# Designing a minibinder for a PIN domain-containing protein from Paenibacillaceae

Target sequence: MTRNHSGYLFDSNIVIAILDNDHAAVKLVRQAQEEQRRIFFSTITECEVLSGVKHNQFLIAERLFSPRHMIHVDSAVSRKAASMQSEQRSKGRKIKTPDALIIATASTANLVLVSRDSDMNFVTNEYGMTLLKI

Starting binder sequence: MKKKKKKKKKKKKKILIALKQMRAGIQLFSYLIKQDILDDGGGSDDDEIELEKYNLELEMLDAKIEQVEKEEKKEEKQ

This is the structural model for those sequences.
């Protein structure tokens, strides 16, 4: 079976929701499996998840972040995030640097950004990105 | 009064929550390995062994969850 769909970039809230057995997040994983969607994480997400999970979730969370599913913050991603932050600040929207880096990662890698954050709707209209909210 | 029964029920709810949380994480991780195998056109022997290991873990967790749920149901009838 061939891959016909864009991959997903999960943000930190999605990974935490999965680890908490949130119904919508678990359903999303099943749907990604059925559609053969590739799943990726930013190294920013790795940092936020590993620092934020409960002690009893740490070993499981570490298993998720294998190198093959990680996308690193390189200069291209960093410069894109900086540009987005500057542009949005001039419009009165403050984007935290971790969020800007995750958004820029999805944009640069042409991935669907998967998030629970309602404040990310601007990425679709202003940057032409695909946002999947749960 | 019924303090011991209430405490035992609360402990079983915490166990079920923890088991289901562990299952959700392992299910995601199992899919990531499956994704790697599909990307490589069949995967390495190491990837196939790793996937089978986690499929067995999922089976063990499902059995344990079912066991705890059956015990809870029996206690509710009493």
């Amino acid at each position: 079976m061939t891959r016909n769909h864009s991959g997903y970039l999960f943000d930190s809230n999605i990974v935490i929701a999965i680890l908490d057995n949130d119904h919508a997040a678990v359903k999303l994983v099943r749907q990604a499996q059925e559609e053969q969607r590739r799943i990726f994480f930013s190294t920013i997400t790795e940092c936020e998840v590993l620092s934020g999970v409960k002690h009893n979730q740490f070993l499981i969370a570490e298993r998720l972040f294998s190198p093959r599913h990680m996308i690193h913050v390189d200069s291209a991603v960093s410069r894109k995030a900086a540009s987005m932050q500057s542009e949005q600040r001039s419009k009165g929207r403050k984007i935290k640097t971790p969020d800007a880096l995750i958004i820029a990662t999805a944009s640069t890698a042409n991935l669907v950004l998967v998030s629970r954050d309602s404040d990310m709707n601007f990425v679709t209209n202003e940057y032409g990105m695909t946002l999947l909210k749960i | 009064m019924k303090k011991k029964k209430k405490k035992k029920k609360k402990k079983k709810k915490k166990i079920l929550i923890a088991l289901k949380q562990m299952r959700a994480g392992i299910q995601l991780f199992s899919y990531l390995i499956k994704q790697d195998i599909l990307d490589d056109g069949g995967g390495s022997d190491d990837d196939e062994i790793e996937l089978e290991k986690y499929n067995l873990e999922l089976e063990m967790l499902d059995a344990k969850i079912e066991q705890v749920e059956k015990e809870e149901k029996k206690e509710e009838k009493q």

All structures here are computed, so every effect on binding is a prediction, not a measurement.

## Trial 1: histidine in place of Tyr31, glutamate in place of Asp39

What do a smaller ring and a longer acid do in the binder's first helix?

Prediction: Affinity decreases, so the starting design remains the baseline. Like tyrosine, histidine packs against target Gln33 and Ile39 and hydrogen-bonds to the Arg37 backbone, but it loses contact with target Ala32. Glutamate rests against target Arg38 without aspartate's salt bridges to Arg3 and Arg38. Either loss could matter.

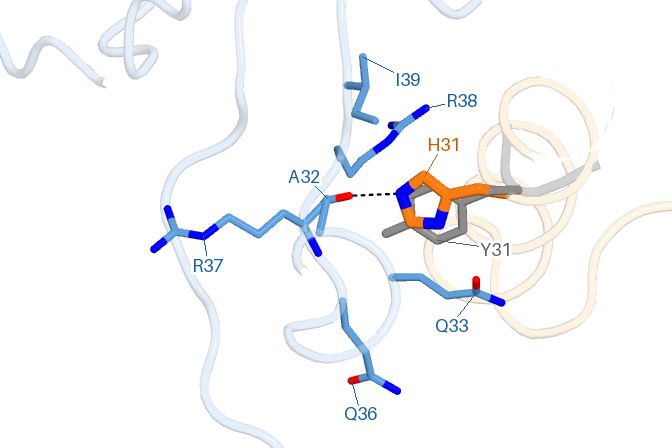
Histidine in place of Tyr31 near target Ala32, Gln33, Arg37 and Ile39, with the old side chain gray, the new one orange and the target's residues blue. In every panel, a dashed line is a polar contact in that particular model; the text follows the consensus of the predictions, so the two can differ.

## Trial 2: serine in place of Ala24, methionine in place of Gln35

What if one first-helix position gains polarity while another loses it?

Prediction: Affinity is about the same, and the baseline stays. Alanine packs against target Ile18 and Asn21; serine keeps touching Asn21 and hydrogen-bonds to the Ile18 backbone. Methionine lies against target Gln36 and Arg38, giving up glutamine's hydrogen bonds to His69 and the Ile39 backbone. Binder Asp36 gains a salt bridge to target Arg38, which may compensate.

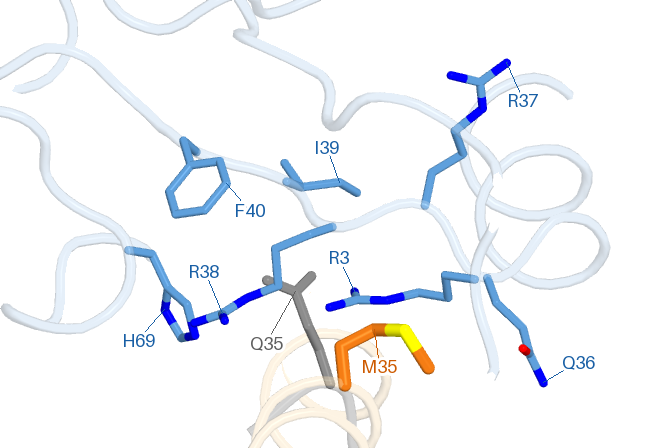
Methionine in place of Gln35, with target Gln36, Arg38, Ile39 and His69.

## Trial 3: glutamine in place of Phe29, proline in place of Leu32

How does the first helix respond to an amide and a proline?

Prediction: Affinity decreases sharply, and the variant is dropped. It has no reliable modeled placement on the target. In the baseline, Phe29 lies against target Arg63 and Leu64, and Leu32 against target Ile39, Phe41, Leu64 and His69. Proline lacks a backbone NH and may distort the helix, though its effect cannot be separated from glutamine's.

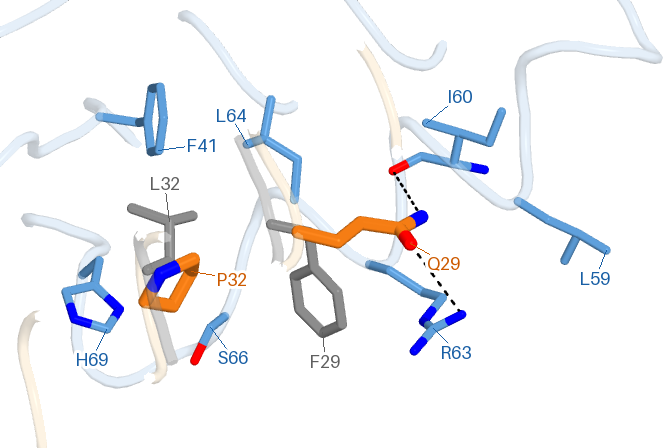
Proline in place of Leu32 and glutamine in place of Phe29, with target Phe41, Arg63, Leu64 and His69.

## Trial 4: leucine in place of Gln27, histidine in place of Tyr31

What happens when these substitutions sit a helical turn apart?

Prediction: Affinity increases, and both substitutions enter the baseline. Gln27 has no consistent partner, whereas leucine packs against target Val29 and Arg30. Histidine retains tyrosine's packing on target Ala32, Gln33 and Ile39 and its hydrogen bond to the Arg37 backbone, though not the one to Ala32. Added nonpolar contact is a plausible explanation, but neither substitution is tested alone.

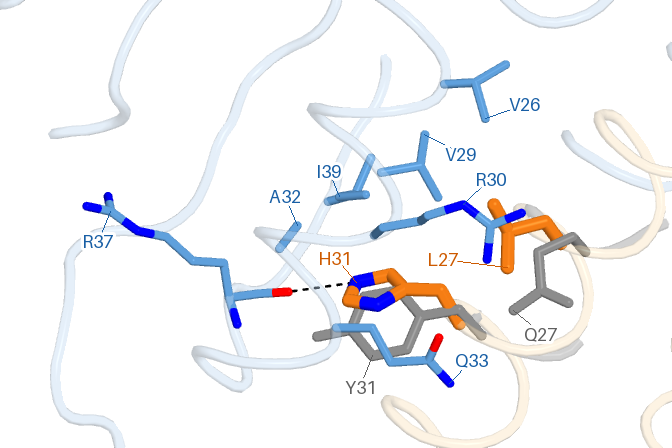
Leucine in place of Gln27 and histidine in place of Tyr31, with target Val29, Arg30, Gln33 and Arg37.

## Trial 5: serine in place of Gln21, asparagine in place of His31

How do shorter polar side chains fare here?

Prediction: The pair decreases affinity and is not kept. Serine trades packing on target Asp20 for hydrogen bonds to Gln57 and the Leu19 backbone. Asparagine still touches target Gln33, but leaves Ala32 and Ile39 and shifts its hydrogen bond from the Arg37 backbone to that of Val29. The new bonds may not repay the lost ring packing.

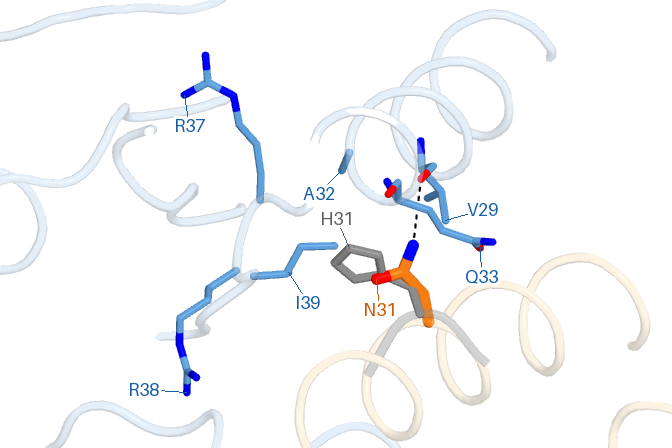
Asparagine in place of His31, with target Val29, Ala32, Gln33, Arg37 and Ile39.

## Trial 6: serine in place of Ala24, alanine in place of Leu32

What follows from adding a hydroxyl and trimming a leucine?

Prediction: A large decrease in affinity leaves the baseline as it is. Serine stays against target Ile18 and hydrogen-bonds to Asn21. Alanine touches target His69 but cannot reach Phe41 as leucine does, and binder Gln35 and Asp36 lose hydrogen bonds. Since serine appears tolerated in trial 2, the missing leucine is the likelier cause.

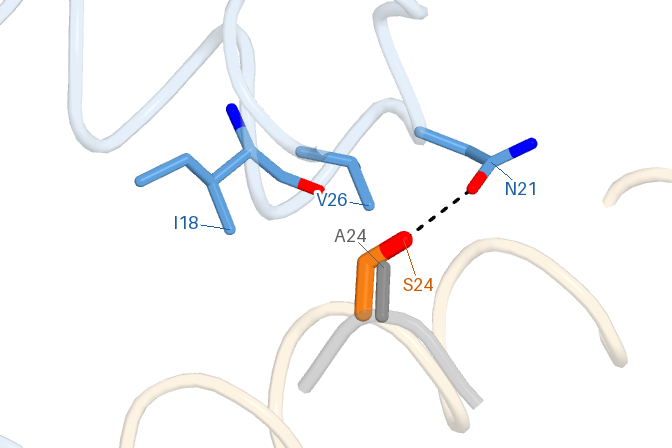
Serine in place of Ala24, with target Ile18, Asn21 and Val26.

## Trial 7: aspartate in place of Leu27, asparagine in place of Leu28

What if neighboring leucines both become polar?

Prediction: Affinity decreases steeply, so both leucines stay. The variant's position on the target is uncertain. In the baseline, Leu27 covers target Val29 and Arg30, while Leu28 meets target Ile18, Val29 and Leu64. Burying polar groups against this largely hydrophobic surface would probably cost them water contacts with little in return.

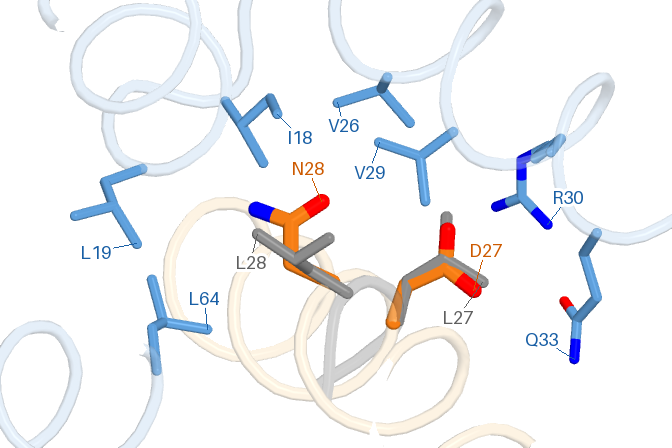
Aspartate in place of Leu27 and asparagine in place of Leu28, laid onto the earlier design's pose near target Ile18, Val29, Arg30 and Leu64.

## Trial 8: alanine in place of Gln21, tryptophan in place of Leu28

How does shrinking one side chain and enlarging another affect binding?

Prediction: The variant is set aside after a large decrease in affinity. No dependable bound arrangement emerges. Alanine removes the amide side chain that touches target Asp20, and tryptophan may be too bulky for leucine's space among target Ile18, Val29 and Leu64.

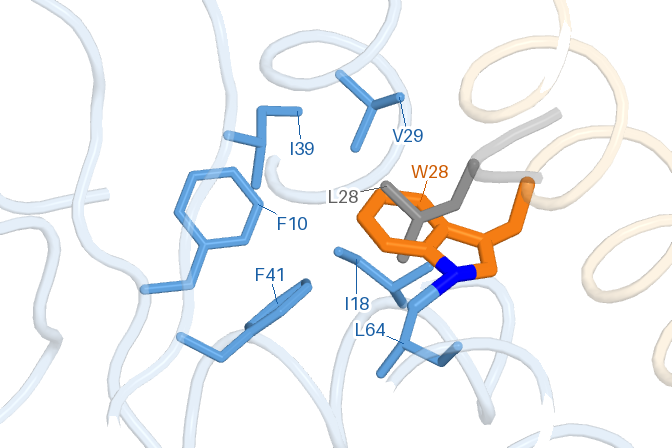
Tryptophan in place of Leu28, with target Phe10, Ile18, Val29 and Leu64.

## Trial 9: phenylalanine in place of Leu28, glutamate in place of Asp36

What comes of larger side chains with similar chemistry?

Prediction: Affinity decreases greatly, and the baseline stands. Phenylalanine keeps leucine's partners and also reaches target Phe10, Ile39 and Phe41. Glutamate preserves aspartate's salt bridge to target Arg68 and hydrogen bond to His69. These contacts do not explain the result, although binder Ala24 losing touch with target Ile18 could signal a disturbed fit.

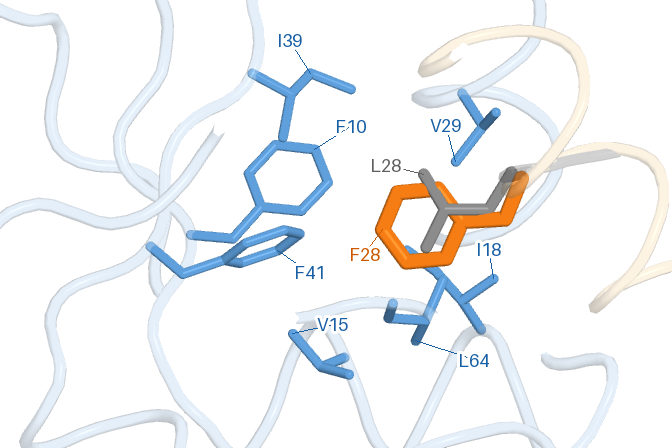
Phenylalanine in place of Leu28, with target Phe10, Ile18, Val29, Ile39, Phe41 and Leu64.

## Trial 10: threonine in place of Leu28, leucine in place of Asp36

What if these same positions take a small polar residue and a hydrophobic one?

Prediction: Again affinity decreases sharply, and neither substitution is kept. The complex cannot be modeled with confidence. Threonine probably fills the space beside target Ile18, Val29 and Leu64 poorly, and favors helices less than leucine does. At position 36, leucine cannot reproduce aspartate's polar bonds to target Arg68 and His69.

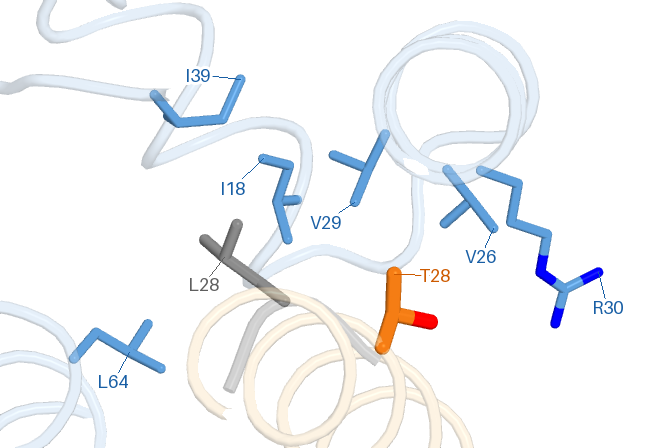
Threonine in place of Leu28, with target Ile18, Val29 and Leu64.

## Trial 11: phenylalanine in place of His31, tryptophan in place of Asp39

How do larger aromatic residues fare along the first helix?

Prediction: Together they decrease affinity, leaving the baseline unchanged. Phenylalanine packs on target Ala32, Gln33 and Ile39 as histidine does, but cannot hydrogen-bond to the Arg37 backbone. Tryptophan lies against target Gln36 and Arg38, sacrificing the salt bridge to Arg38. Packing alone seems not to replace these polar interactions.

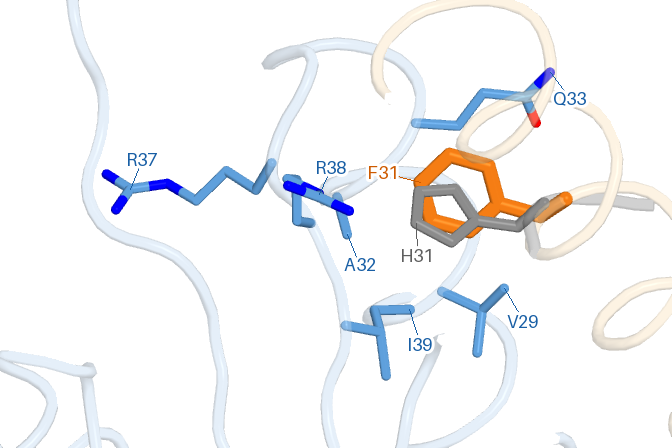
Phenylalanine in place of His31, with target Ala32, Gln33, Arg37 and Ile39.

## Trial 12: isoleucine in place of Ala24, glutamate in place of Asp39

What do a branched side chain and a longer acid do together?

Prediction: The decrease in affinity is large, and the baseline holds. The binder finds no convincing placement. Alanine sits against target Ile18 and Asn21, where isoleucine may be crowded. Glutamate could also disturb the salt bridge to target Arg38, as in trial 1.

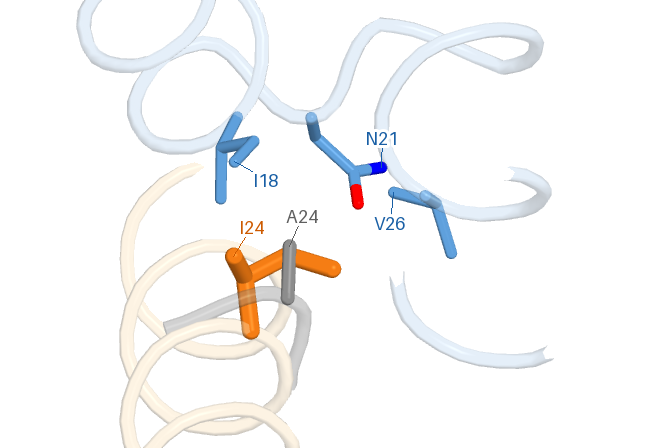
Isoleucine in place of Ala24, with target Ile18, Asn21 and Val26.

## Trial 13: methionine in place of Leu27, glutamate in place of Gln35

What is the effect of a more flexible side chain and an added negative charge?

Prediction: Affinity hardly moves, so the baseline is retained. Methionine keeps leucine's packing on target Val29 and Arg30 and adds Val26. Glutamate remains against target Arg38, losing the hydrogen bond to the Ile39 backbone but forming a salt bridge with Arg3. Both appear to be workable alternatives.

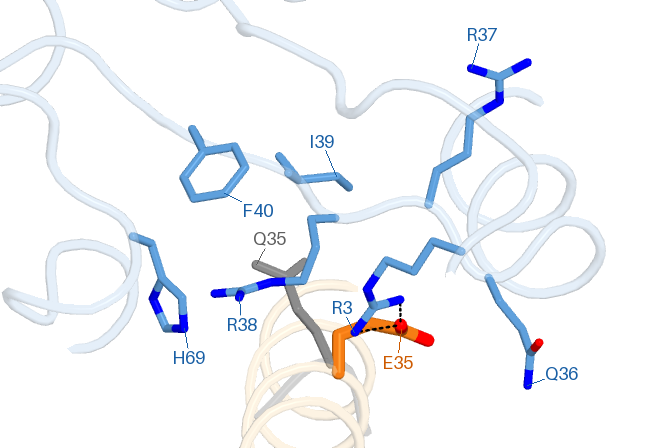
Glutamate in place of Gln35, with target Arg3, Gln36, Arg38 and Ile39.

## Trial 14: alanine in place of Leu32, glutamate in place of Lys34

What happens when a shorter side chain accompanies a charge reversal?

Prediction: Affinity decreases heavily, and the pair is discarded. Glutamate hydrogen-bonds to target Gln33, which lysine only grazes. As in trial 6, alanine loses target Phe41, and binder Gln35 loses its bond to the target Ile39 backbone. The repetition suggests that position 32 needs leucine's reach.

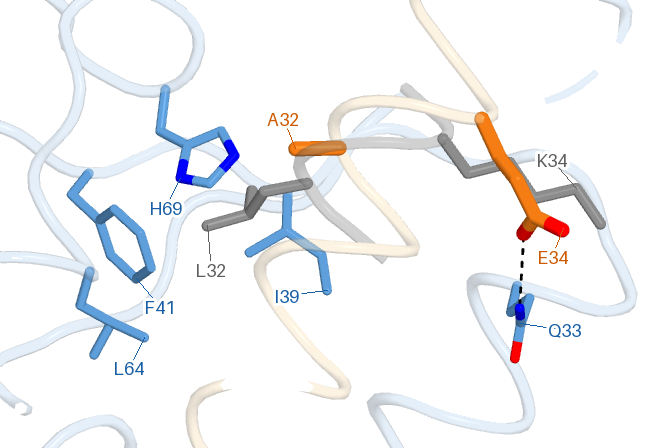
Alanine in place of Leu32 and glutamate in place of Lys34, with target Gln33, Phe41 and His69.

## Trial 15: phenylalanine in place of Leu32, arginine in place of Gln35

How does this stretch of helix respond to a ring and a positive charge?

Prediction: With a large decrease in affinity, the variant is not adopted. Phenylalanine keeps target Phe41 and His69 and adds Ile39. Arginine hydrogen-bonds to the backbone of target Gln36 instead of Ile39, and brings its charge close to target Arg38. Repulsion, crowding by the ring, or both may be responsible.

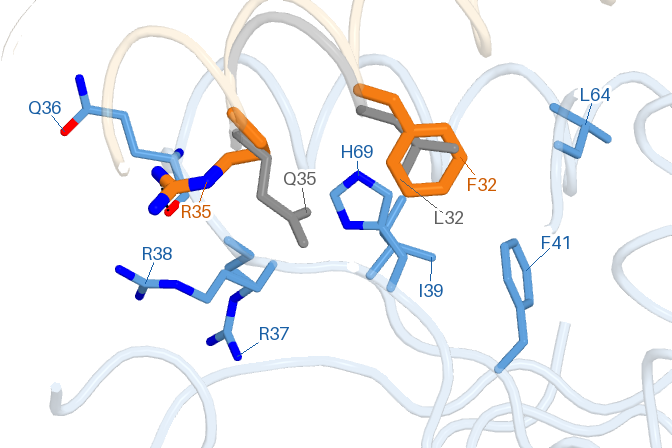
Phenylalanine in place of Leu32 and arginine in place of Gln35, with target Gln36, Arg38, Phe41 and His69.

## Trial 16: alanine in place of Phe29, glutamate in place of Asp47

What follows from removing a ring in the first helix and lengthening an acid in the second?

Prediction: The pair increases affinity and joins the baseline. Alanine only brushes target Ile60, Arg63 and Leu64, against which phenylalanine packs. Glutamate forms a salt bridge with target Arg68, which aspartate scarcely reaches. The bridge may help, as may the strong helix preference of both new residues, but their contributions cannot be separated.

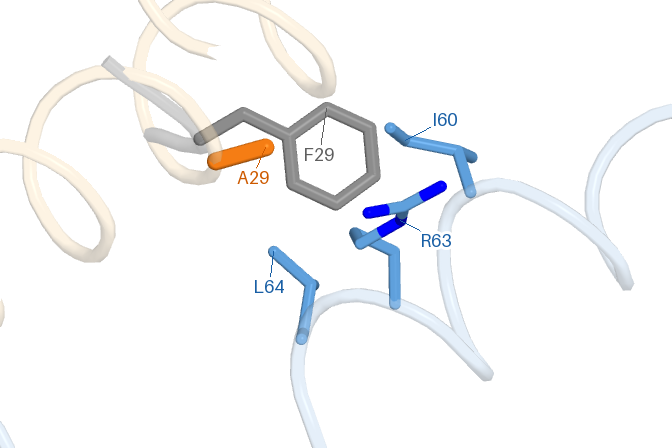
Alanine in place of Phe29, with target Ile60, Arg63 and Leu64.

## Trial 17: serine in place of Ala24, lysine in place of Leu38

What if two nonpolar first-helix residues become polar?

Prediction: Affinity is essentially unchanged, and the baseline stays. Serine preserves packing on target Ile18 and Asn21 and adds a hydrogen bond to Asn21. Lysine exchanges leucine's packing on target Arg3 and Gln36 for a hydrogen bond to Gln36. Target Arg63 switches its salt bridge from binder Glu50 to Glu57. These exchanges seem to balance.

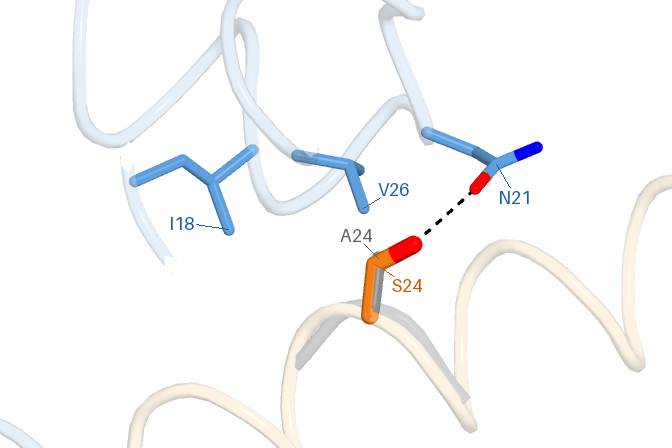
Serine in place of Ala24, with target Ile18, Asn21 and Val26.

## Trial 18: tyrosine in place of Lys3, glutamate in place of Asp39

How do substitutions at opposite ends of the first helix combine?

Prediction: No clear change in affinity results, so neither is carried forward. Both lysine and tyrosine lack steady target contacts. Glutamate pairs with target Arg68 rather than aspartate's partners, Arg3 and Arg38. Finding another arginine may explain why it is tolerated here, unlike in the trial 1 pair, where it makes no salt bridge.

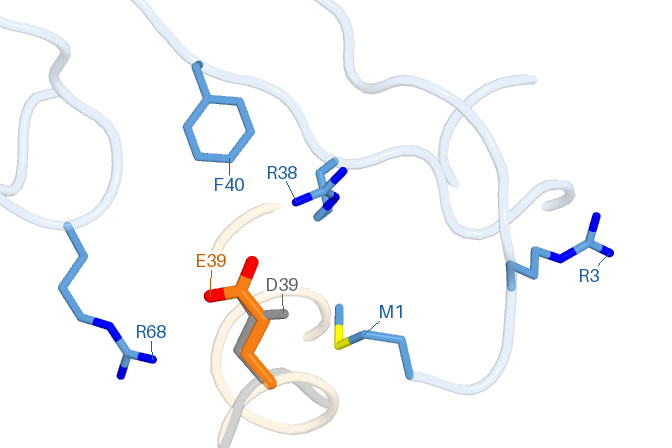
Glutamate in place of Asp39, with target Arg3, Arg38 and Arg68.

## Trial 19: methionine in place of Gln35, lysine in place of Leu38

What do two long, flexible side chains do a turn apart?

Prediction: Affinity holds roughly level, and the baseline remains. Methionine gives up the hydrogen bond to the target Ile39 backbone but packs along Gln36, Arg37 and Arg38. Lysine leaves target Arg3 while packing against and hydrogen-bonding to Gln36. This loop of the target seems to accept varied contacts.

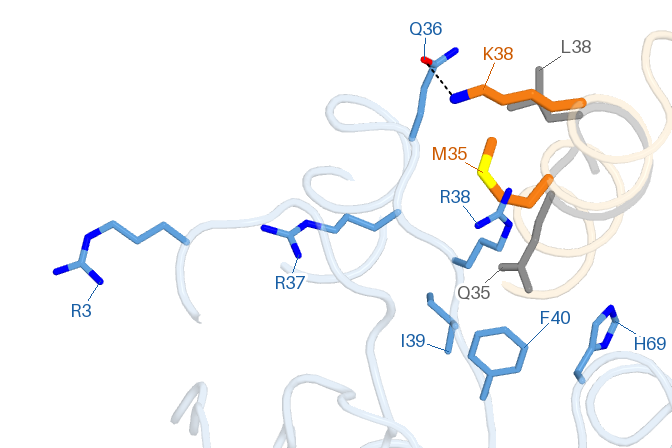
Methionine in place of Gln35 and lysine in place of Leu38, with target Arg3, Gln36, Arg37 and Arg38.

## The final design

The best design comes from trial 16. It carries leucine in place of Gln27, alanine in place of Phe29, histidine in place of Tyr31 and glutamate in place of Asp47. Its predicted affinity exceeds that of the starting design, and its interface is modeled with confidence.

Final binder sequence: MKKKKKKKKKKKKKILIALKQMRAGILLASHLIKQDILDDGGGSDDEEIELEKYNLELEMLDAKIEQVEKEEKKEEKQ

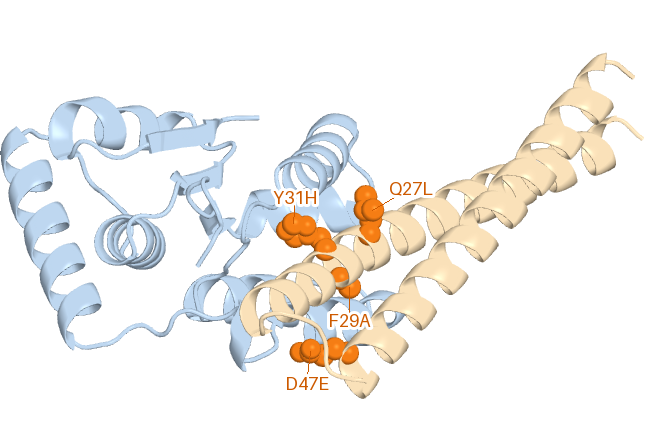
The whole final complex, with the target pale blue, the binder pale orange and the side chains that differ from the start as orange spheres.

## What this target wants from a binder

The predictions favor a helix with a closely fitted hydrophobic center: Leu28 against target Ile18, Val29 and Leu64, and Leu32 against target Ile39, Phe41, Leu64 and His69. Every variant replacing either leucine shows a large predicted loss, though each includes a second substitution.

Around this center, they favor alanine or serine at binder position 24, leucine or methionine at 27, and a ring at 31 that can hydrogen-bond to the target Arg37 backbone. Position 29 needs no ring, at least alongside Glu47. Position 35 accepts glutamine, methionine or glutamate, and 38 accepts leucine or lysine.

Acidic side chains suit the target's arginines. In the final model, binder Asp36, Asp40 and Glu47 pair with target Arg68, binder Asp39 with target Arg3 and Arg38, and binder Glu50 with target Arg63.

The predictions argue against bulk at binder position 24, proline within the contact helix, a positive charge at 35 beside target Arg38, and smaller, polar or aromatic replacements for Leu28 and Leu32, even those that add contacts.